User: The target is mitotic spindle assembly checkpoint protein MAD2B from Neoheterodontei.

Target sequence: MNTGEINKTAVGSDIFAEFLETSIHLILYNRLLYPPGVFERRKKYNVPVQMCLHPDVNGYISKVIGGVKDMVARGDVSMVTMVVLDQAQNPLERFVFELGKPTENERDDQYMFRLEDALRAFLLKLSVADSLLKPLPEDCSWAVHVHTRESTADKFIQTQSVQDFTWVPADEKQTTLRNASLLPLKTADTALLKMQMFVEESSLKDQT

Starting nanobody, numbered sequentially: EVQLVESGGGLVQAGGSLRLSCVASGIDIPLQLLAWYRQPPGNERDWVATILAGLTVYADSVKGRFTVSRDNAKNTLYLQMNSLEPEDTATYYCWDFDYDIWGQGTLVTVSS

Predicted structure:
Amino acid sequence: MNTGEINKTAVGSDIFAEFLETSIHLILYNRLLYPPGVFERRKKYNVPVQMCLHPDVNGYISKVIGGVKDMVARGDVSMVTMVVLDQAQNPLERFVFELGKPTENERDDQYMFRLEDALRAFLLKLSVADSLLKPLPEDCSWAVHVHTRESTADKFIQTQSVQDFTWVPADEKQTTLRNASLLPLKTADTALLKMQMFVEESSLKDQT
Amino acid sequence: EVQLVESGGGLVQAGGSLRLSCVASGIDIPLQLLAWYRQPPGNERDWVATILAGLTVYADSVKGRFTVSRDNAKNTLYLQMNSLEPEDTATYYCWDFDYDIWGQGTLVTVSS
């Protein structure tokens, strides 16, 4: 086992986990999934962001992120999504974080960005995405899905509940959106992390 | 074809001001994430400032002295640099995140 390769994977997973955690808090704020009064302004990569301070919500997010970080560090994750669900548990929006294998040959990439620069760009894109998405109905919920590389078929997992952090198979009807609109972002390909982010918005929102 | 062309660099004394321009063609600037970077002589390219829609963010080293803005009618990104210091000497580049393209750069030299 190459110690250098293990260290790069661990560093990449830490960075992704931190970015994902920041993104989840920001999405919760921007999409009004919790009242704005439970958030506190913070700064990440020089971008203003929001952090939910409600102990139960913040604790849940931290636990989910811990599990995702461990799976990413083992190389088991191809995709993480944050899905927003209506009262009937239909998926309305999916914020997709797609992971790829980092490029090993840095000399051929004259336009490769520093990782922090790319993460800043993604957070700014998230900050503007709210103005491009249609309003959510009242009383939406949300979940985090992880697509693992262990399966030859699409497999998404999620935590069972806010009190039980056991990972179980996700509800298949919530893992894809039909007729979704896309808000694409550019792939960031660095020595430590390759990531693509986009948002899928369901046509179900047009019926309000 | 998408292109970015910087201009406005030159020699300026410490404490002075300079405004750089980046003219874009083939893209719709209002929806693009655009940034300024700089490369000091013999050093790596460093981030300076970024703009997306009405949101602006700055590196700590330039906050309060530099202002990024744009003119959508002219498809032009600006960097207003005030209170210049010799450490601001660099080639300044504009960058479009979505297209991953850079301009040719414009040299700013700040004399002490």

Expert: All structures and binding effects here are computed predictions, plausible but unmeasured.

User: What does Ala53→Ser + Asp100→Tyr do to the binder?

Expert: It ranks better and becomes the running best. In CDR3, Asp100 only grazes target Tyr111, whereas Tyr100 hydrogen-bonds to the backbone of target Thr187. In CDR2, Ala53 brushes target Val128, while Ser53 has no steady contact. Binder Phe97 also gains packing against target Asp117. Neither change can be credited alone.

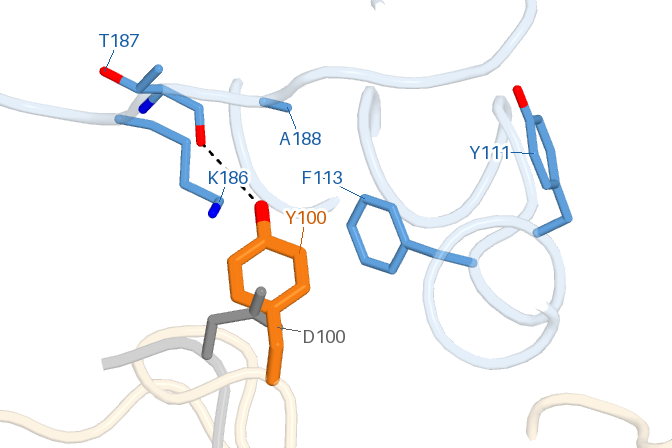
Asp100→Tyr, old side chain gray and new orange, with target residues including Tyr111 and Thr187 in blue. The close-ups each come from a single predicted structure, whose polar contacts are dashed; the description keeps to bonds found in a majority of the models.

User: What about Phe97→Gly + Tyr100→Arg?

Expert: The pair ranks far worse. Phe97 rests on target Asp117 and Ala121, and Tyr100 bonds to target Thr187; with both replaced, the binder cannot be reliably placed. Losing two aromatic rings may be responsible, but their effects cannot be separated.

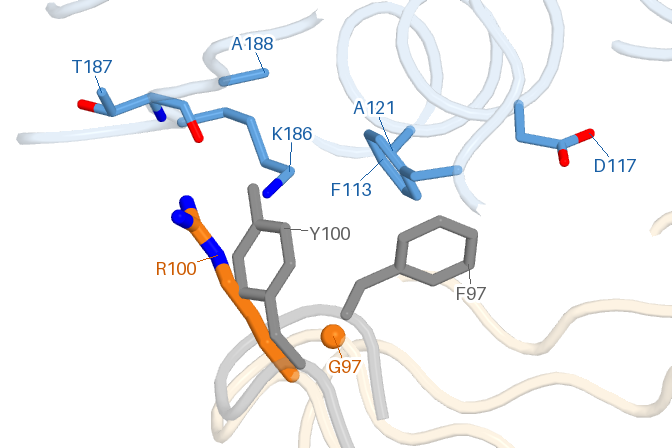
Phe97→Gly + Tyr100→Arg, overlaid near target Asp117, Ala121 and Thr187.

User: And Leu52→Met?

Expert: It is predicted to bind far more weakly. Leu52 in CDR2 lies against target Leu124, Lys125 and Val128, while methionine yields no dependable pose. Its longer, flexible chain may fit this helical surface poorly.

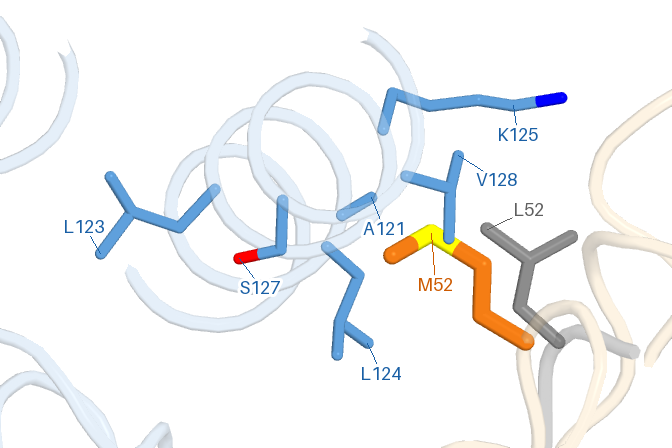
Leu52→Met, overlaid near target Leu124, Lys125 and Val128.

User: How does Leu52→Val fare?

Expert: The modelled interface improves greatly, making this the running best. Valine keeps target Leu124 and Val128 but releases Lys125. Binder Leu31 gains a backbone hydrogen bond to that lysine and packing on target Val128 and Leu132. Meanwhile, binder Asp60 loses a salt bridge to target Lys43, and binder Phe97 leaves target Asp117. The shorter side chain perhaps lets CDR1 settle against the helix.

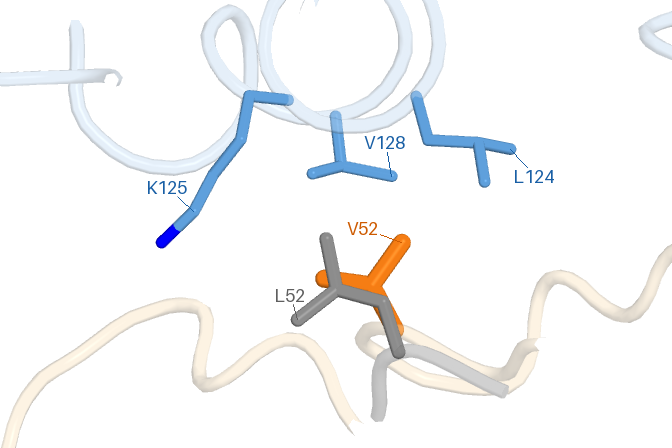
Leu52→Val beside target Leu124, Lys125 and Val128.

User: What happens with Leu33→Gln + Val57→Asn?

Expert: The design ranks worse and adopts a different pose. Leu33 in CDR1 sits on target Ala121 and Lys125, and Val57 in CDR2 on target Asn46 and Leu124. Gln33 instead hydrogen-bonds to target Leu185, Lys186, Gln196 and Met197, and Asn57 to target Ala180 and Leu182, mostly at their backbones. These bonds apparently do not make up for the original hydrophobic packing.

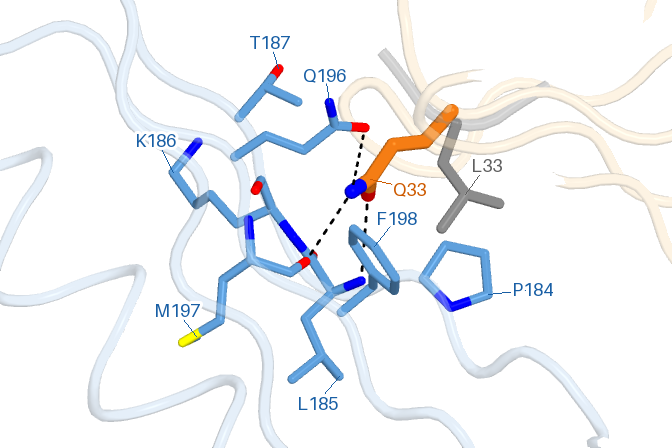
Leu33→Gln, overlaid near target Leu185, Lys186, Gln196 and Met197.

User: And Ser53→His?

Expert: The modelled interface deteriorates sharply. In the running best, Ser53 nestles against target Val128. Histidine finds no lasting contact, the pose shifts, and binder Trp95 loses target Met112. The ring may be too bulky here.

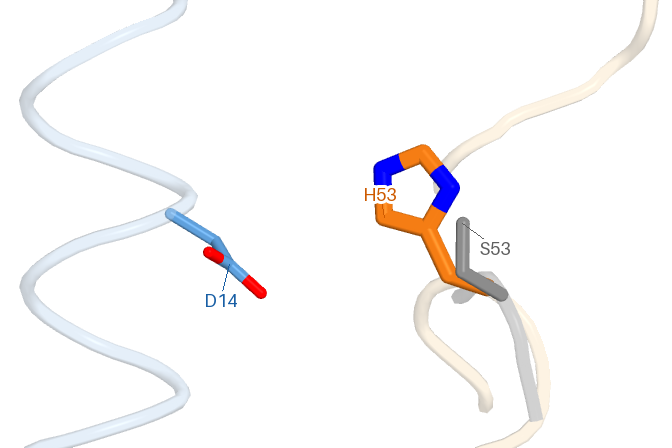
Ser53→His, overlaid near target Asp14.

User: What about Ser53→Tyr?

Expert: It is predicted to bind more weakly. Tyrosine keeps target Val128 and adds Ser131, while binder Asp60 regains its salt bridge to target Lys43. These gains do not explain the decline, though both histidine and tyrosine suggest a preference for something small.

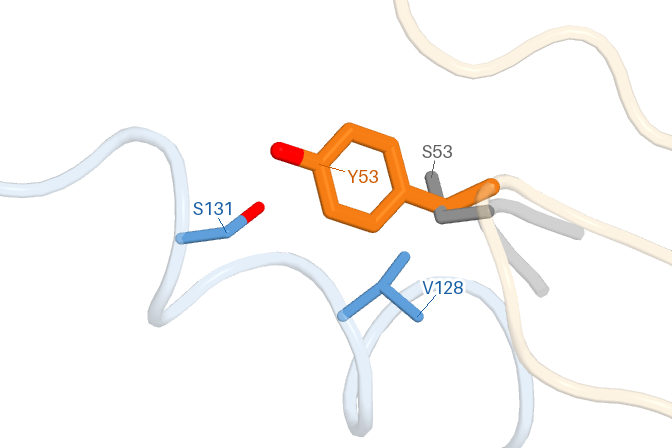
Ser53→Tyr beside target Val128 and Ser131.

User: What does Leu31→Ser do?

Expert: It ranks far worse. Leu31 in CDR1 covers target Val128 and Leu132 and bonds through its backbone to target Lys125. With serine, no convincing complex emerges, probably because a small polar group cannot cover that hydrophobic patch.

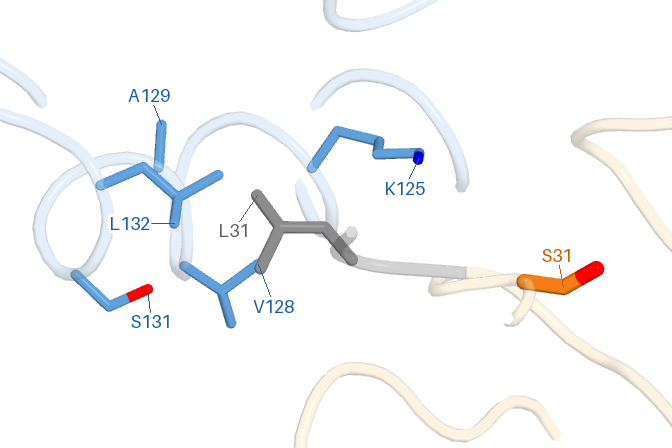
Leu31→Ser, overlaid near target Lys125, Val128 and Leu132.

User: And Leu31→Gln?

Expert: Predicted binding is much weaker. Glutamine loses leucine's packing and backbone bond, merely skimming target Lys125. Binder Leu33 picks up target Leu124, but binder Ser53 loses target Val128. Together with serine, this suggests position 31 needs hydrophobicity as well as size.

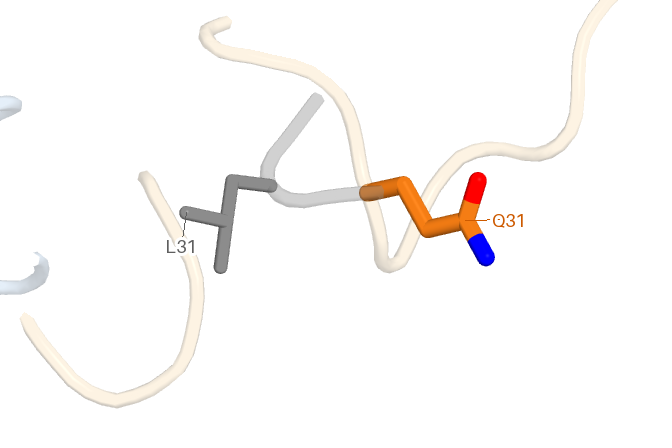
Leu31→Gln in overlay, with no target residues drawn.

User: How about Thr50→Leu + Leu55→Lys?

Expert: This ranks far worse. Both original CDR2 residues touch target Leu124, and Leu55 also reaches target Val128; the variant's placement is unresolved. Crowding at position 50, charge against a nonpolar surface at 55, or both could be responsible.

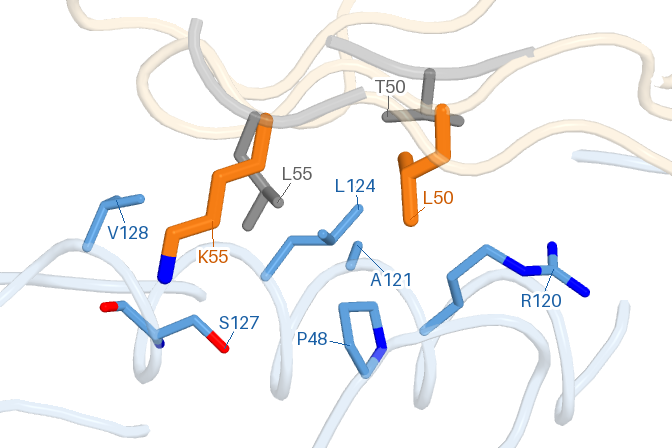
Thr50→Leu + Leu55→Lys, overlaid near target Leu124 and Val128.

User: What follows from Leu33→Glu?

Expert: The binder is predicted to bind far more weakly. Leucine's packing on target Ala121 and Lys125 gives way to no trustworthy pose. Despite the nearby lysine, burying a carboxylate here is probably costly.

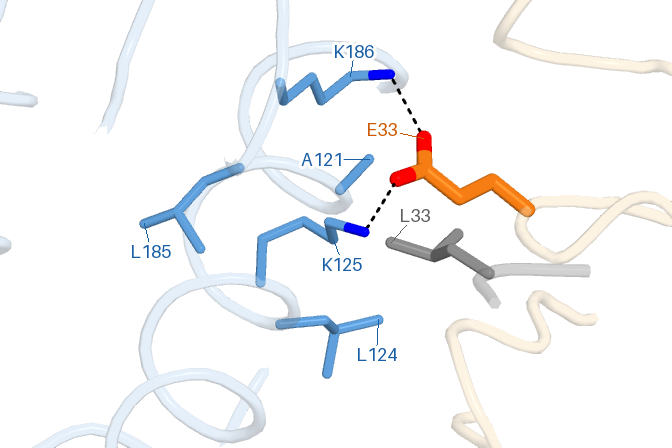
Leu33→Glu near target Ala121, Leu124 and Lys125.

User: And Phe97→Asp?

Expert: It is predicted to bind more tightly and becomes the running best. Phe97 contacts target Ala121 and Lys186, with a backbone hydrogen bond to the latter. Aspartate trades these for a salt bridge to that lysine. Binder Leu33 gains target Leu124, while binder Trp95 loses target Met112. Charge pairing seems to suit this CDR3 position better than aromatic packing.

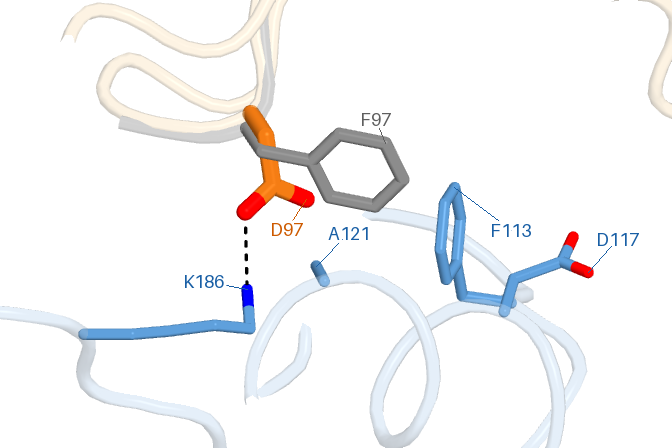
Phe97→Asp beside target Ala121 and Lys186.

User: What about Leu31→Ile?

Expert: It ranks about the same, so leucine stays. Isoleucine preserves the backbone bond to target Lys125 and the packing on target Val128 and Leu132, and also leans on the lysine. Either branched hydrophobic residue appears adequate.

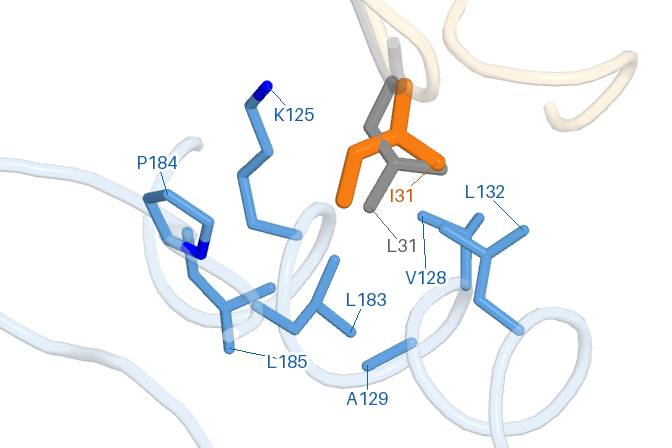
Leu31→Ile beside target Lys125, Val128 and Leu132.

User: How does Tyr100→Phe fare?

Expert: Predicted binding is essentially unchanged, and tyrosine stays. Tyr100 lies against target Tyr111 and hydrogen-bonds to target Lys186 and the Thr187 backbone; phenylalanine only brushes the last two. The contacts do not explain the tie, which suggests those bonds add little.

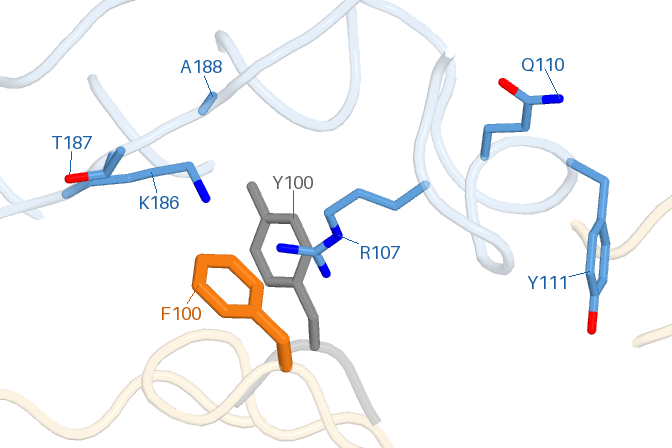
Tyr100→Phe near target Tyr111, Lys186 and Thr187.

User: And Tyr58→Asn?

Expert: The ranking holds about level, so the running best stands. Both residues bond to target Asn46 through the CDR2 backbone, which probably explains the tolerance. Binder Trp102 loses target Phe113 at no evident cost.

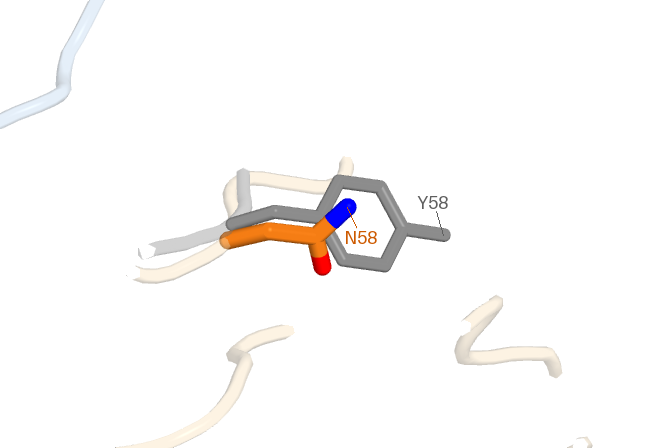
Tyr58→Asn, with no target residues drawn.

User: Which design is best overall?

Expert: The one carrying Leu52→Val + Ala53→Ser + Phe97→Asp + Asp100→Tyr. It ranks far better than the start, and its interface is confidently predicted.

Final sequence: EVQLVESGGGLVQAGGSLRLSCVASGIDIPLQLLAWYRQPPGNERDWVATIVSGLTVYADSVKGRFTVSRDNAKNTLYLQMNSLEPEDTATYYCWDDDYYIWGQGTLVTVSS

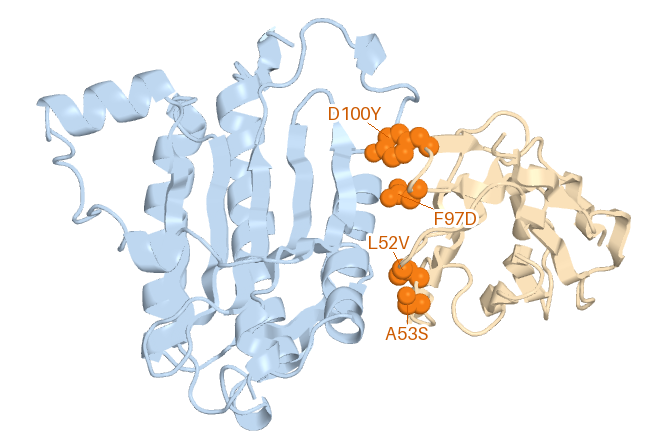
The final complex, target pale blue and binder pale orange, with changed side chains as orange spheres.

User: What does this target want from a binder?

Expert: The predictions favor hydrophobic cover over the target's helical Ala121, Leu124, Val128 and Leu132. On the binder, that means leucine or isoleucine at 31, leucine at 33, compact valine at 52 and a small residue at 53. Binder Thr50, Leu55 and Val57 complete this patch, though none is tested alone.

Around it, the favored design pairs binder Asp97 with target Lys186 and binder Asp98 with target Lys125. Binder Tyr37, Trp47 and Trp95 add aromatic packing, but like Asp98 are never varied. Position 100 accepts tyrosine or phenylalanine, and 58 tyrosine or asparagine.

The predictions disfavor polar or charged replacements for the binder's leucines in the patch, methionine at 52, bulky rings at 53, and glycine at 97 combined with arginine at 100.